# Mutating a nanobody against a PadR family transcriptional regulator

The starting design was a 121-residue nanobody (VHH), modelled against a helix, strand and loop surface of a PadR family transcriptional regulator from Actinomycetes. All structures and binding effects here came from prediction, not from bench experiments.

Target sequence: MADDELPTEWLRAVLPLAVLSAVAEEETYGYAVAQRLQTAGLGAVKGGTLYPVLNRLEADGLLTSSWREGVGGPGRKFFAATDAGRDHLQRRAAAWHTFTERAAGLFPSPRSTR

Starting binder: QVQLVESGGGLVQAGGSLRLSCAASGRLSDSDEMGWFRQAPGKEREFVAVVNLRGGRTDYAHSVKGRFTISRDNAKNTVYLQMNSLKPEDTAVYYCAVIVYDDEEDMKRYWGQGTQVTVSS

Co-folded model of the target and the binder:
Amino acid sequence: MADDELPTEWLRAVLPLAVLSAVAEEETYGYAVAQRLQTAGLGAVKGGTLYPVLNRLEADGLLTSSWREGVGGPGRKFFAATDAGRDHLQRRAAAWHTFTERAAGLFPSPRSTR
Amino acid sequence: QVQLVESGGGLVQAGGSLRLSCAASGRLSDSDEMGWFRQAPGKEREFVAVVNLRGGRTDYAHSVKGRFTISRDNAKNTVYLQMNSLKPEDTAVYYCAVIVYDDEEDMKRYWGQGTQVTVSS
């Protein structure tokens, strides 16, 4: 049993981008986003954390939502990325890569190799 | 814990109108939604209309769009469903719901007891 959980403050910082990325891949609903994030190794993100992020992204115009009628069920809320959301994701992901490269340049190597 | 009380159902002729109301008690957050679902005899409960508690954004099932209007009393946790141009296929038990986005489930729905709407031809 390995403890590979990431620091929670790191998850909190990246979560809006990770959520936006998952929704931009394919129009989807909150539970499916949570499963996508878990498969990516970001841990279990519960609805009480996830939905405020989704709602904030929507309020910022980066996502839209609509209720869809369900087959065999009463229905559920789906989210889709807007064009602004896709543009925002592209810019912020590039900035994230730059940030992480710069920060990692200050860190000791895991196995100090030269 | 959320408790819901619906009212306003009844019998009405096709083409007529009814207004349903639902009062919620308990604590709700801005990310929660309130709405109406319905269940006709022999069918599963289906979505009718919802309103977001923060921004007031609404969504409607295709079959009722343009005929039904959901609204919210900003001073209370009360929502209304104005149902115009009613059709016999609108006959159902109408349930008020609060949709709470929860840590343990995708979403949790709290239901009222339901109010019967019957539309005669």

Numbering runs sequentially along each chain, without an antibody scheme. The binder surrounded the target's Trp67 with framework Phe37 and Phe47, CDR2 Val50 and Asp59, and CDR3 Ile99 and Met107. Its Glu33, Arg57 and Asp106 formed salt bridges with the target's Lys77, Glu58 and Arg76, respectively. Each variant was built on the running best, initially this design.

## Glu33Tyr/Asp102Leu/Met107Val

Predicted binding strength for this variant was far lower than for the running best. CDR1 Glu33 had paired with the target's Lys77 and hydrogen-bonded to its Trp67. In CDR3, Asp102 had grazed target Gly47 and Gly48, while Met107 lay against Trp67 and Arg76. No reliable pose emerged, so losing the salt bridge is only one possible cause.

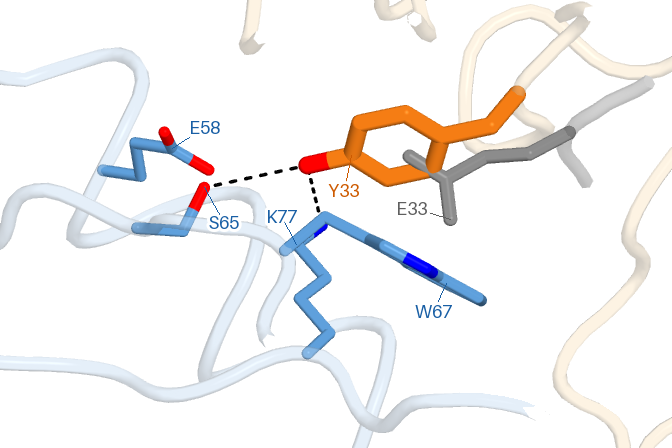
Glu33Tyr near target Glu58, Ser65, Trp67 and Lys77, with the old side chain gray, the new one orange and target residues blue. In every panel, a dashed line is a polar contact in that particular model; some don't hold up in repeat predictions, and the text doesn't count them.

## Ile99Phe

Carrying Ile99Phe, the binder was expected to attach less firmly. Isoleucine had rested against the target's Trp67, and the mutant could not be placed with confidence. A rigid ring may be too bulky for this already well-surrounded spot.

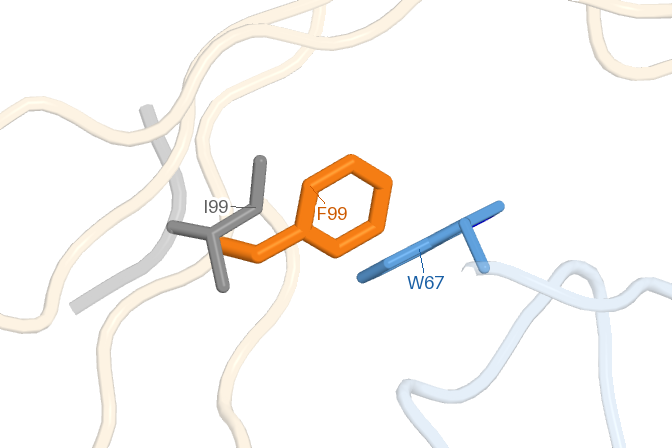
Ile99Phe beside target Trp67.

## Arg57Lys/Ile99Phe

Against the running best, this pair's predicted binding came out worse. Lys57 kept arginine's links to target Glu58 and Ser65, and Phe99 did contact Trp67, but the binder's Phe47 lost its backbone hydrogen bond to target Pro74. Both variants with Phe99 fell short, so lysine itself may not have been the problem.

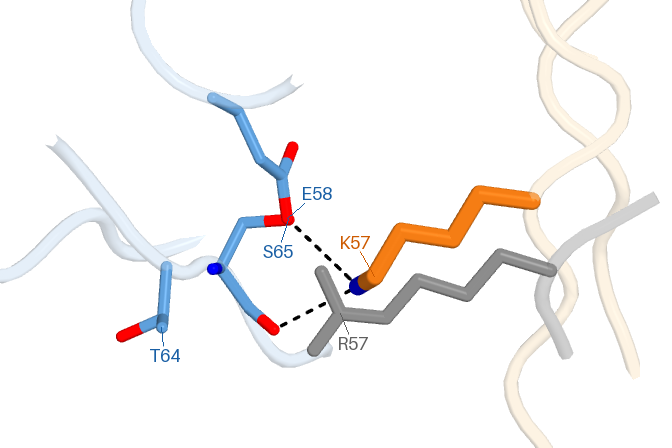
Arg57Lys with target Glu58, Thr64 and Ser65.

## Arg57His/Asp59Phe/Tyr101Arg

Binding looked far weaker in the prediction, and the pose was uncertain. Arg57 had paired with target Glu58, Asp59 had hydrogen-bonded to the Trp67 backbone, and CDR3 Tyr101 had leaned on target Tyr51. Mostly neutral histidine is a poor salt-bridge partner and phenylalanine's side chain lacks polar atoms, though the effects could not be separated.

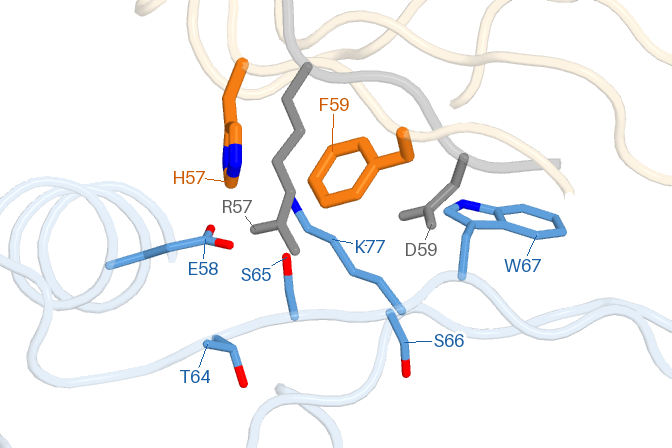
Asp59Phe and Arg57His among target Glu58, Ser65, Ser66 and Trp67.

## Ser31Asn/Arg54Ser/Met107Glu

With these mutations, the binder was predicted to hold more firmly, and it became the running best. CDR1 Ser31 had only brushed the target's Asn55, whereas the longer Asn31 hydrogen-bonded to it and reached target Tyr51 and Pro52. Glu107 traded methionine's packing for a salt bridge with target Arg76. Position 54 had no consistent contact before or after. Either new polar interaction could have helped.

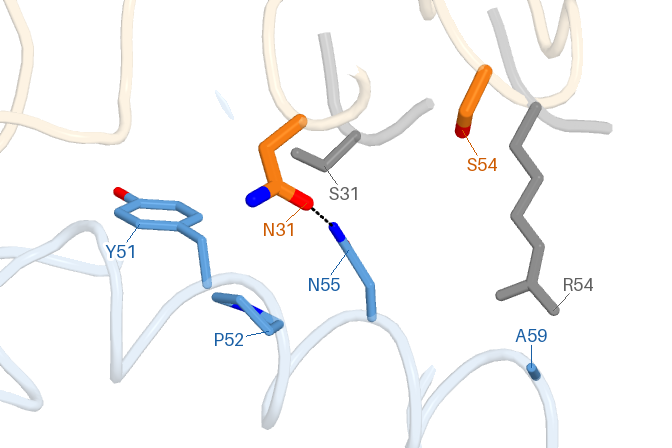
Ser31Asn and Arg54Ser near target Tyr51, Pro52, Asn55 and Ala59.

## Asn52Phe/Ser54Phe

The computed comparison favored this CDR2 pair, which was carried forward. Asn52 had hardly reached the target's Lys77, but Phe52 settled against it and Ser66. Phe54 covered target Asn55 and Ala59, where serine had made no lasting contact. Together, the rings probably buried enough unused surface to outweigh lost hydrogen bonds from the binder's Glu33 and Phe47.

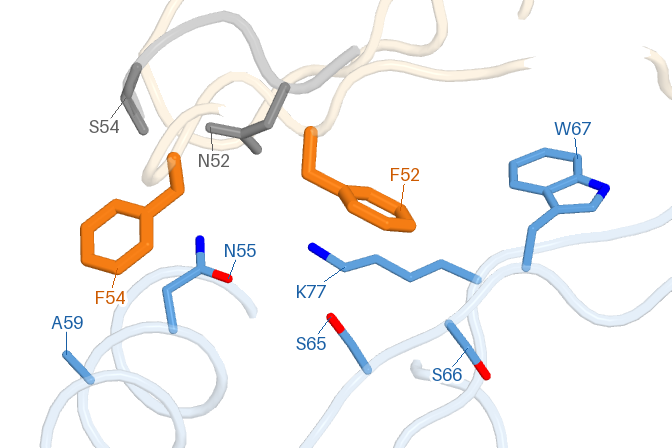
Asn52Phe and Ser54Phe against target Asn55, Ala59, Ser66 and Lys77.

## Tyr101Glu/Asp106Asn

Modelled binding strength dropped far below the running best. Glu101 still touched the target's Tyr51 and even hydrogen-bonded to it. Neutral Asn106, however, lost aspartate's salt bridge to target Arg76 and its packing on target Tyr31. The missing charge is a plausible cause, though removing the ring at 101 may also have hurt.

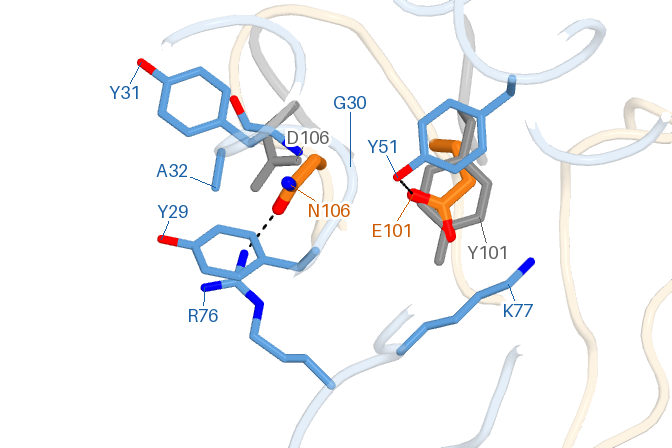
Tyr101Glu and Asp106Asn near target Tyr31, Tyr51 and Arg76.

## Val50Ile/Tyr101Ile/Asp103Phe

This binder was expected to grip less tightly. Ile50 and Ile101 kept their predecessors' contacts with target Trp67 and Tyr51. In CDR3, Asp103 had touched target Lys46 and hydrogen-bonded to the Gly48 backbone, but Phe103 found no stable partner, suggesting a poor match for that loop. The binder's Glu33 also lost its salt bridge.

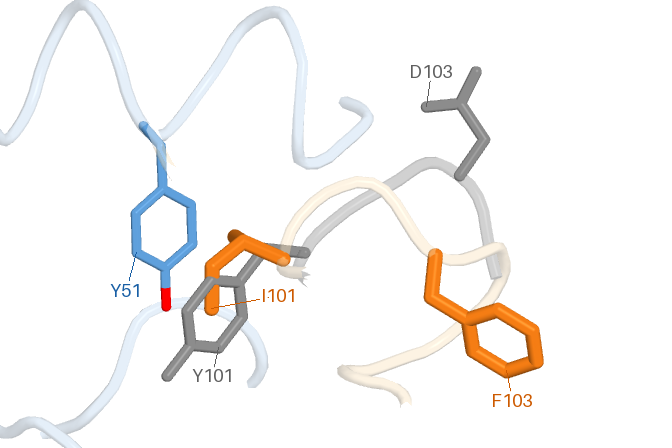
Asp103Phe and Tyr101Ile with target Tyr51, the old binder laid onto the new pose.

## Asp30Asn/Tyr101Leu/Glu107Tyr

Relative to the running best, the prediction was much worse, with no dependable pose. CDR1 Asp30 had merely skimmed target Asn55, so likelier causes were losing Tyr101's ring against target Tyr51 or Glu107's charge beside target Arg76.

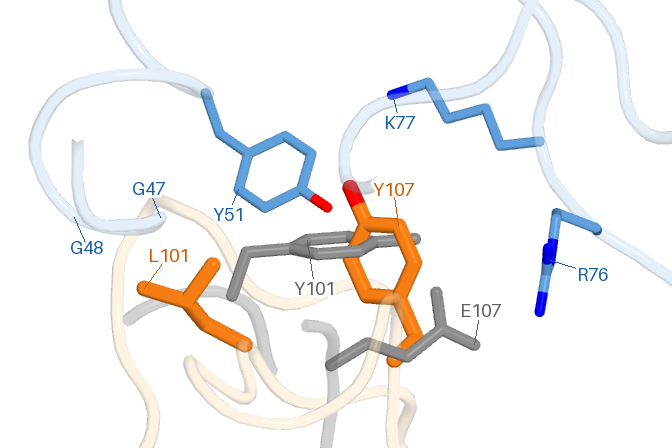
Tyr101Leu and Glu107Tyr near target Tyr51, Arg76 and Lys77.

## Phe54Tyr/Arg57Ser/Tyr101Leu

Predicted binding fell sharply, and the complex could not be modelled confidently. Phe54 had covered target Asn55 and Ala59, and Tyr101 had met Tyr51. Short, neutral serine could not reproduce Arg57's salt bridge to target Glu58, a possible cause that was not tested alone.

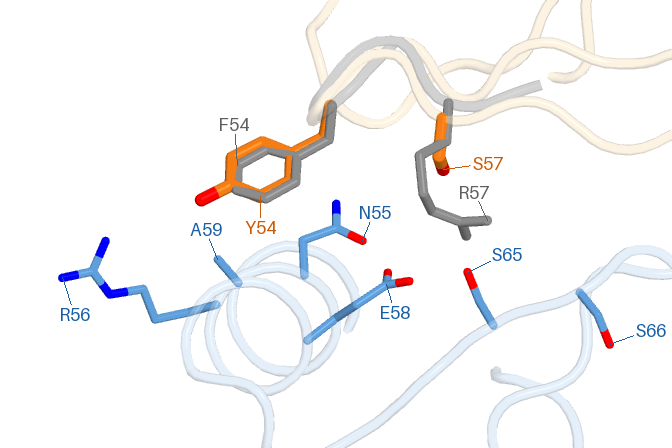
Phe54Tyr and Arg57Ser near target Asn55, Glu58, Ala59 and Ser65.

## Phe54Asp/Tyr101Trp/Asp102Asn

Carrying these, the binder was predicted to attach far less firmly, and its placement was unresolved. Aspartate put a charge where Phe54 had covered target Ala59, and tryptophan enlarged the ring facing target Tyr51. Either seems a likelier cause than Asn102, since Asp102 had bonded to target Gly47 through its backbone.

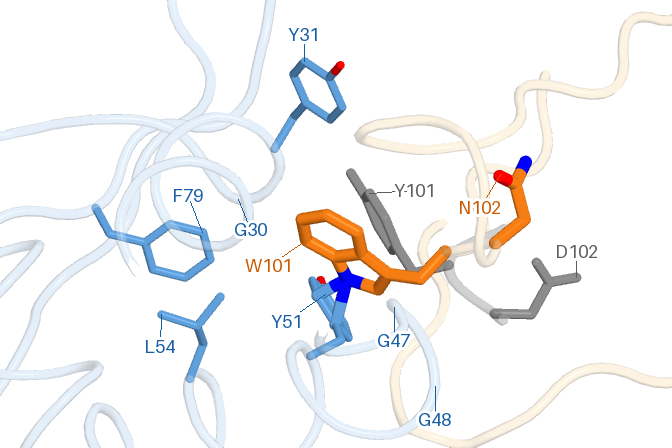
Tyr101Trp and Asp102Asn near target Tyr31, Gly47, Gly48 and Tyr51.

## Asp103Gln

The computed result was worse than for the running best. Glutamine kept neither aspartate's contact with target Lys46 nor its hydrogen bond to the Gly48 backbone. Like phenylalanine earlier, it failed to engage, suggesting that a short, acidic side chain suits this lysine-bearing loop.

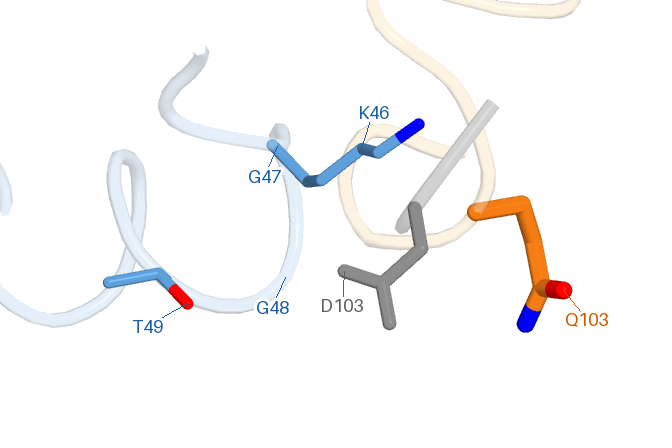
Asp103Gln beside target Lys46, Gly47, Gly48 and Thr49.

## Phe54Leu/Asp59Asn/Asp106Arg

Binding strength was predicted to be far lower. Leu54 lost the ring's hold on target Asn55 and Ala59, while Asn59 kept aspartate's bond to the Trp67 backbone. Arg106 still touched target Tyr31, but a positive side chain could not preserve the salt bridge with Arg76. Any of the three could have contributed.

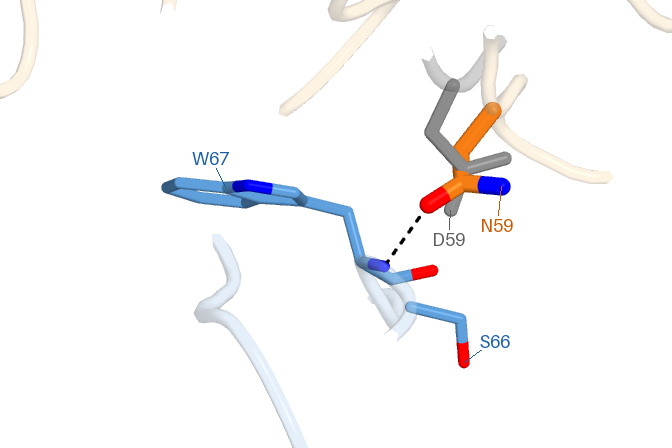
Asp59Asn beside target Ser66 and Trp67.

## Asn31Thr

With Asn31Thr, the modelled attachment was less firm. Threonine retained the packing against target Tyr51 and Pro52 but lost the hydrogen bond to Asn55. That points to the reach of asparagine's amide as the useful feature.

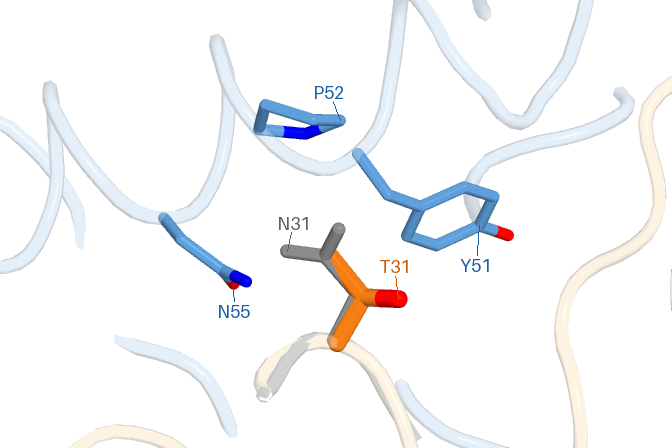
Asn31Thr with target Tyr51, Pro52 and Asn55.

## Phe54His

Set against the running best, Phe54His predicted worse. Histidine still met target Asn55 but no longer Ala59, and the binder's Phe52 came away from target Ser66. A smaller, more polar ring apparently covered this helix less well.

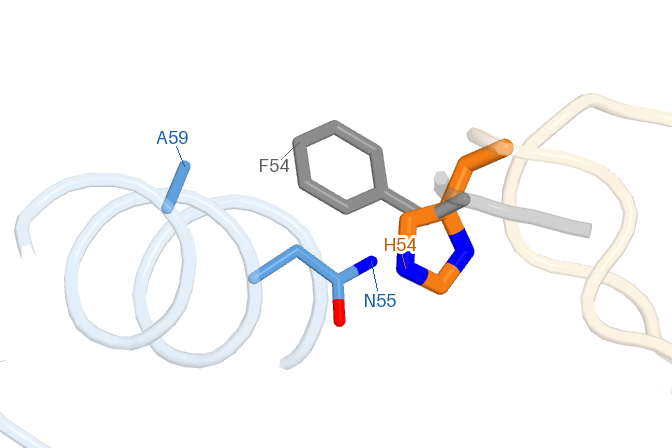
Phe54His beside target Asn55 and Ala59.

## Arg57Val/Arg109Gln

Expected binding was much weaker, and no trustworthy pose was found. CDR3 Arg109 had hydrogen-bonded to the target's Gly75 backbone while sitting near the like-charged Arg76. Glutamine removed that charge, but valine could not maintain Arg57's links to target Glu58 and Ser65, which may have cost more.

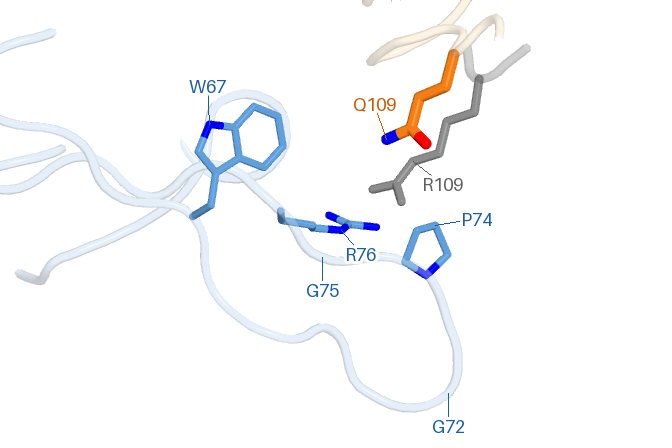
Arg109Gln near target Trp67, Pro74, Gly75 and Arg76.

## Asp59Asn

Carrying Asp59Asn alone, the binder was predicted to hold far less firmly. Asn59 still touched target Trp67 but lost the hydrogen bond to its backbone. The binder's Phe52 left target Ser66 and Lys77, and its Arg57 ended up near the like-charged Lys77. The earlier variant with Asn59 kept that bond and still fared very poorly, so aspartate's charge may matter more than the bond.

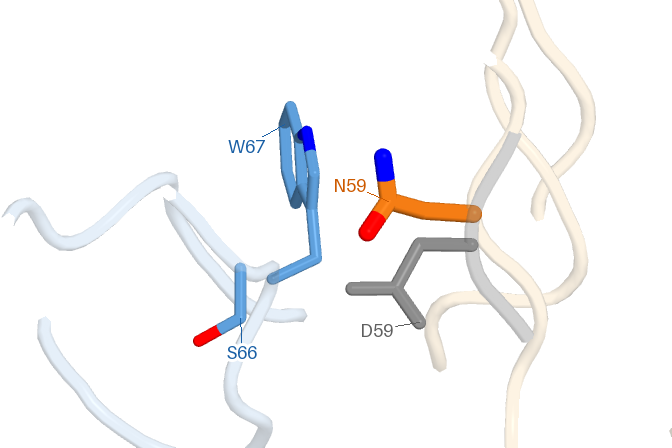
Asp59Asn next to target Ser66 and Trp67.

## Phe52Asp/Glu104Phe

In the prediction, this pair trailed the running best. Asp52 replaced the ring's packing with a salt bridge to target Lys77, but also sat near the negative Glu58. CDR3 Phe104 reached target Tyr31 and Lys46, where glutamate had made no regular contact. Repulsion and lost packing at 52 may have outweighed those additions.

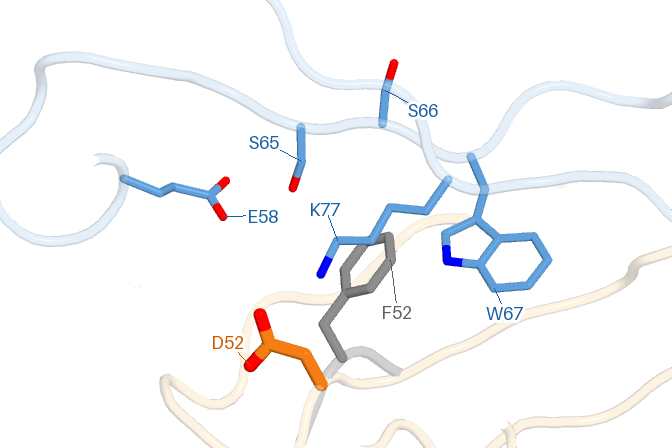
Phe52Asp near target Glu58, Ser66, Trp67 and Lys77.

## Arg109Tyr

Predicted binding strength for Arg109Tyr was higher, making it the running best. Tyrosine kept the hydrogen bond to the target's Gly75 backbone, packed against Trp67 and Pro74, and removed the positive charge beside Arg76. Those gains probably outweighed the loss of the binder's Asp103 bond to Gly48 and Asp106 packing on target Tyr31.

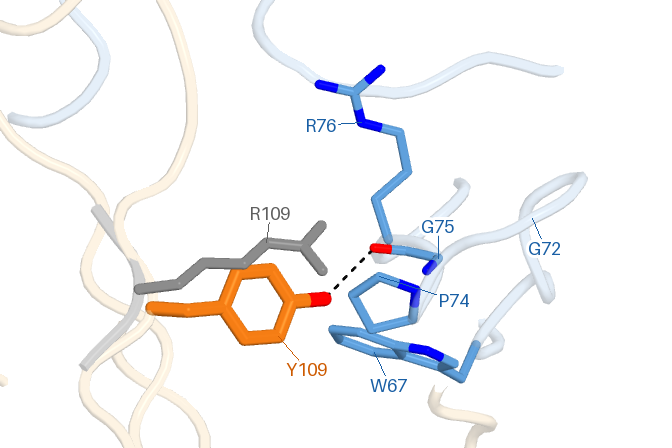
Arg109Tyr with target Trp67, Pro74, Gly75 and Arg76.

## The overall best design

The best design carried Ser31Asn/Asn52Phe/Arg54Phe/Met107Glu/Arg109Tyr, with position 54 changed by way of serine. Its interface was modelled confidently, and its predicted binding was far better than at the start.

Final binder: QVQLVESGGGLVQAGGSLRLSCAASGRLSDNDEMGWFRQAPGKEREFVAVVFLFGGRTDYAHSVKGRFTISRDNAKNTVYLQMNSLKPEDTAVYYCAVIVYDDEEDEKYYWGQGTQVTVSS

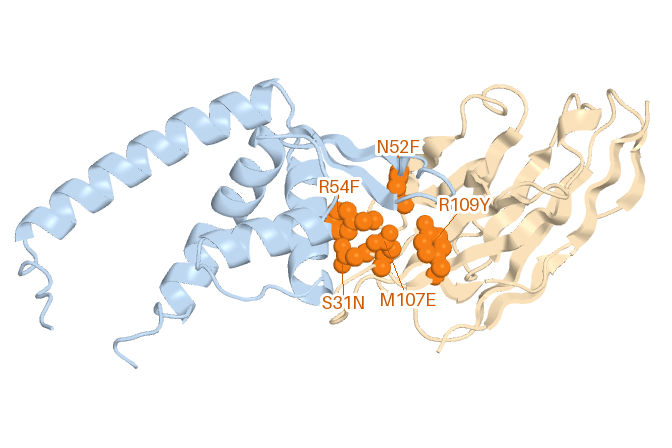
The final complex, target pale blue and binder pale orange, with side chains that differ from the start as orange spheres.

## What this target wants from a binder

The predictions favored a hydrophobic surround for the target's Trp67, built from the binder's Phe37, Phe47, Val50, Phe52, Ile99 and Tyr109. On the helical side, they favored Phe54 over target Asn55, Arg56 and Ala59, and Asn31 for its hydrogen bond to Asn55. Every variant that replaced the binder's Tyr101 did worse, although that position was never changed alone.

Around this packing, the preferred charges were complementary: the binder's Glu33 for target Lys77, Arg57 for Glu58, and Asp106 and Glu107 for Arg76. Single mutations also supported keeping aspartate at binder positions 59 and 103.

The predictions argued against removing those acids, enlarging Ile99 to phenylalanine, replacing either CDR2 ring with something smaller or more polar, or placing like charges beside the target's Arg76 or Glu58.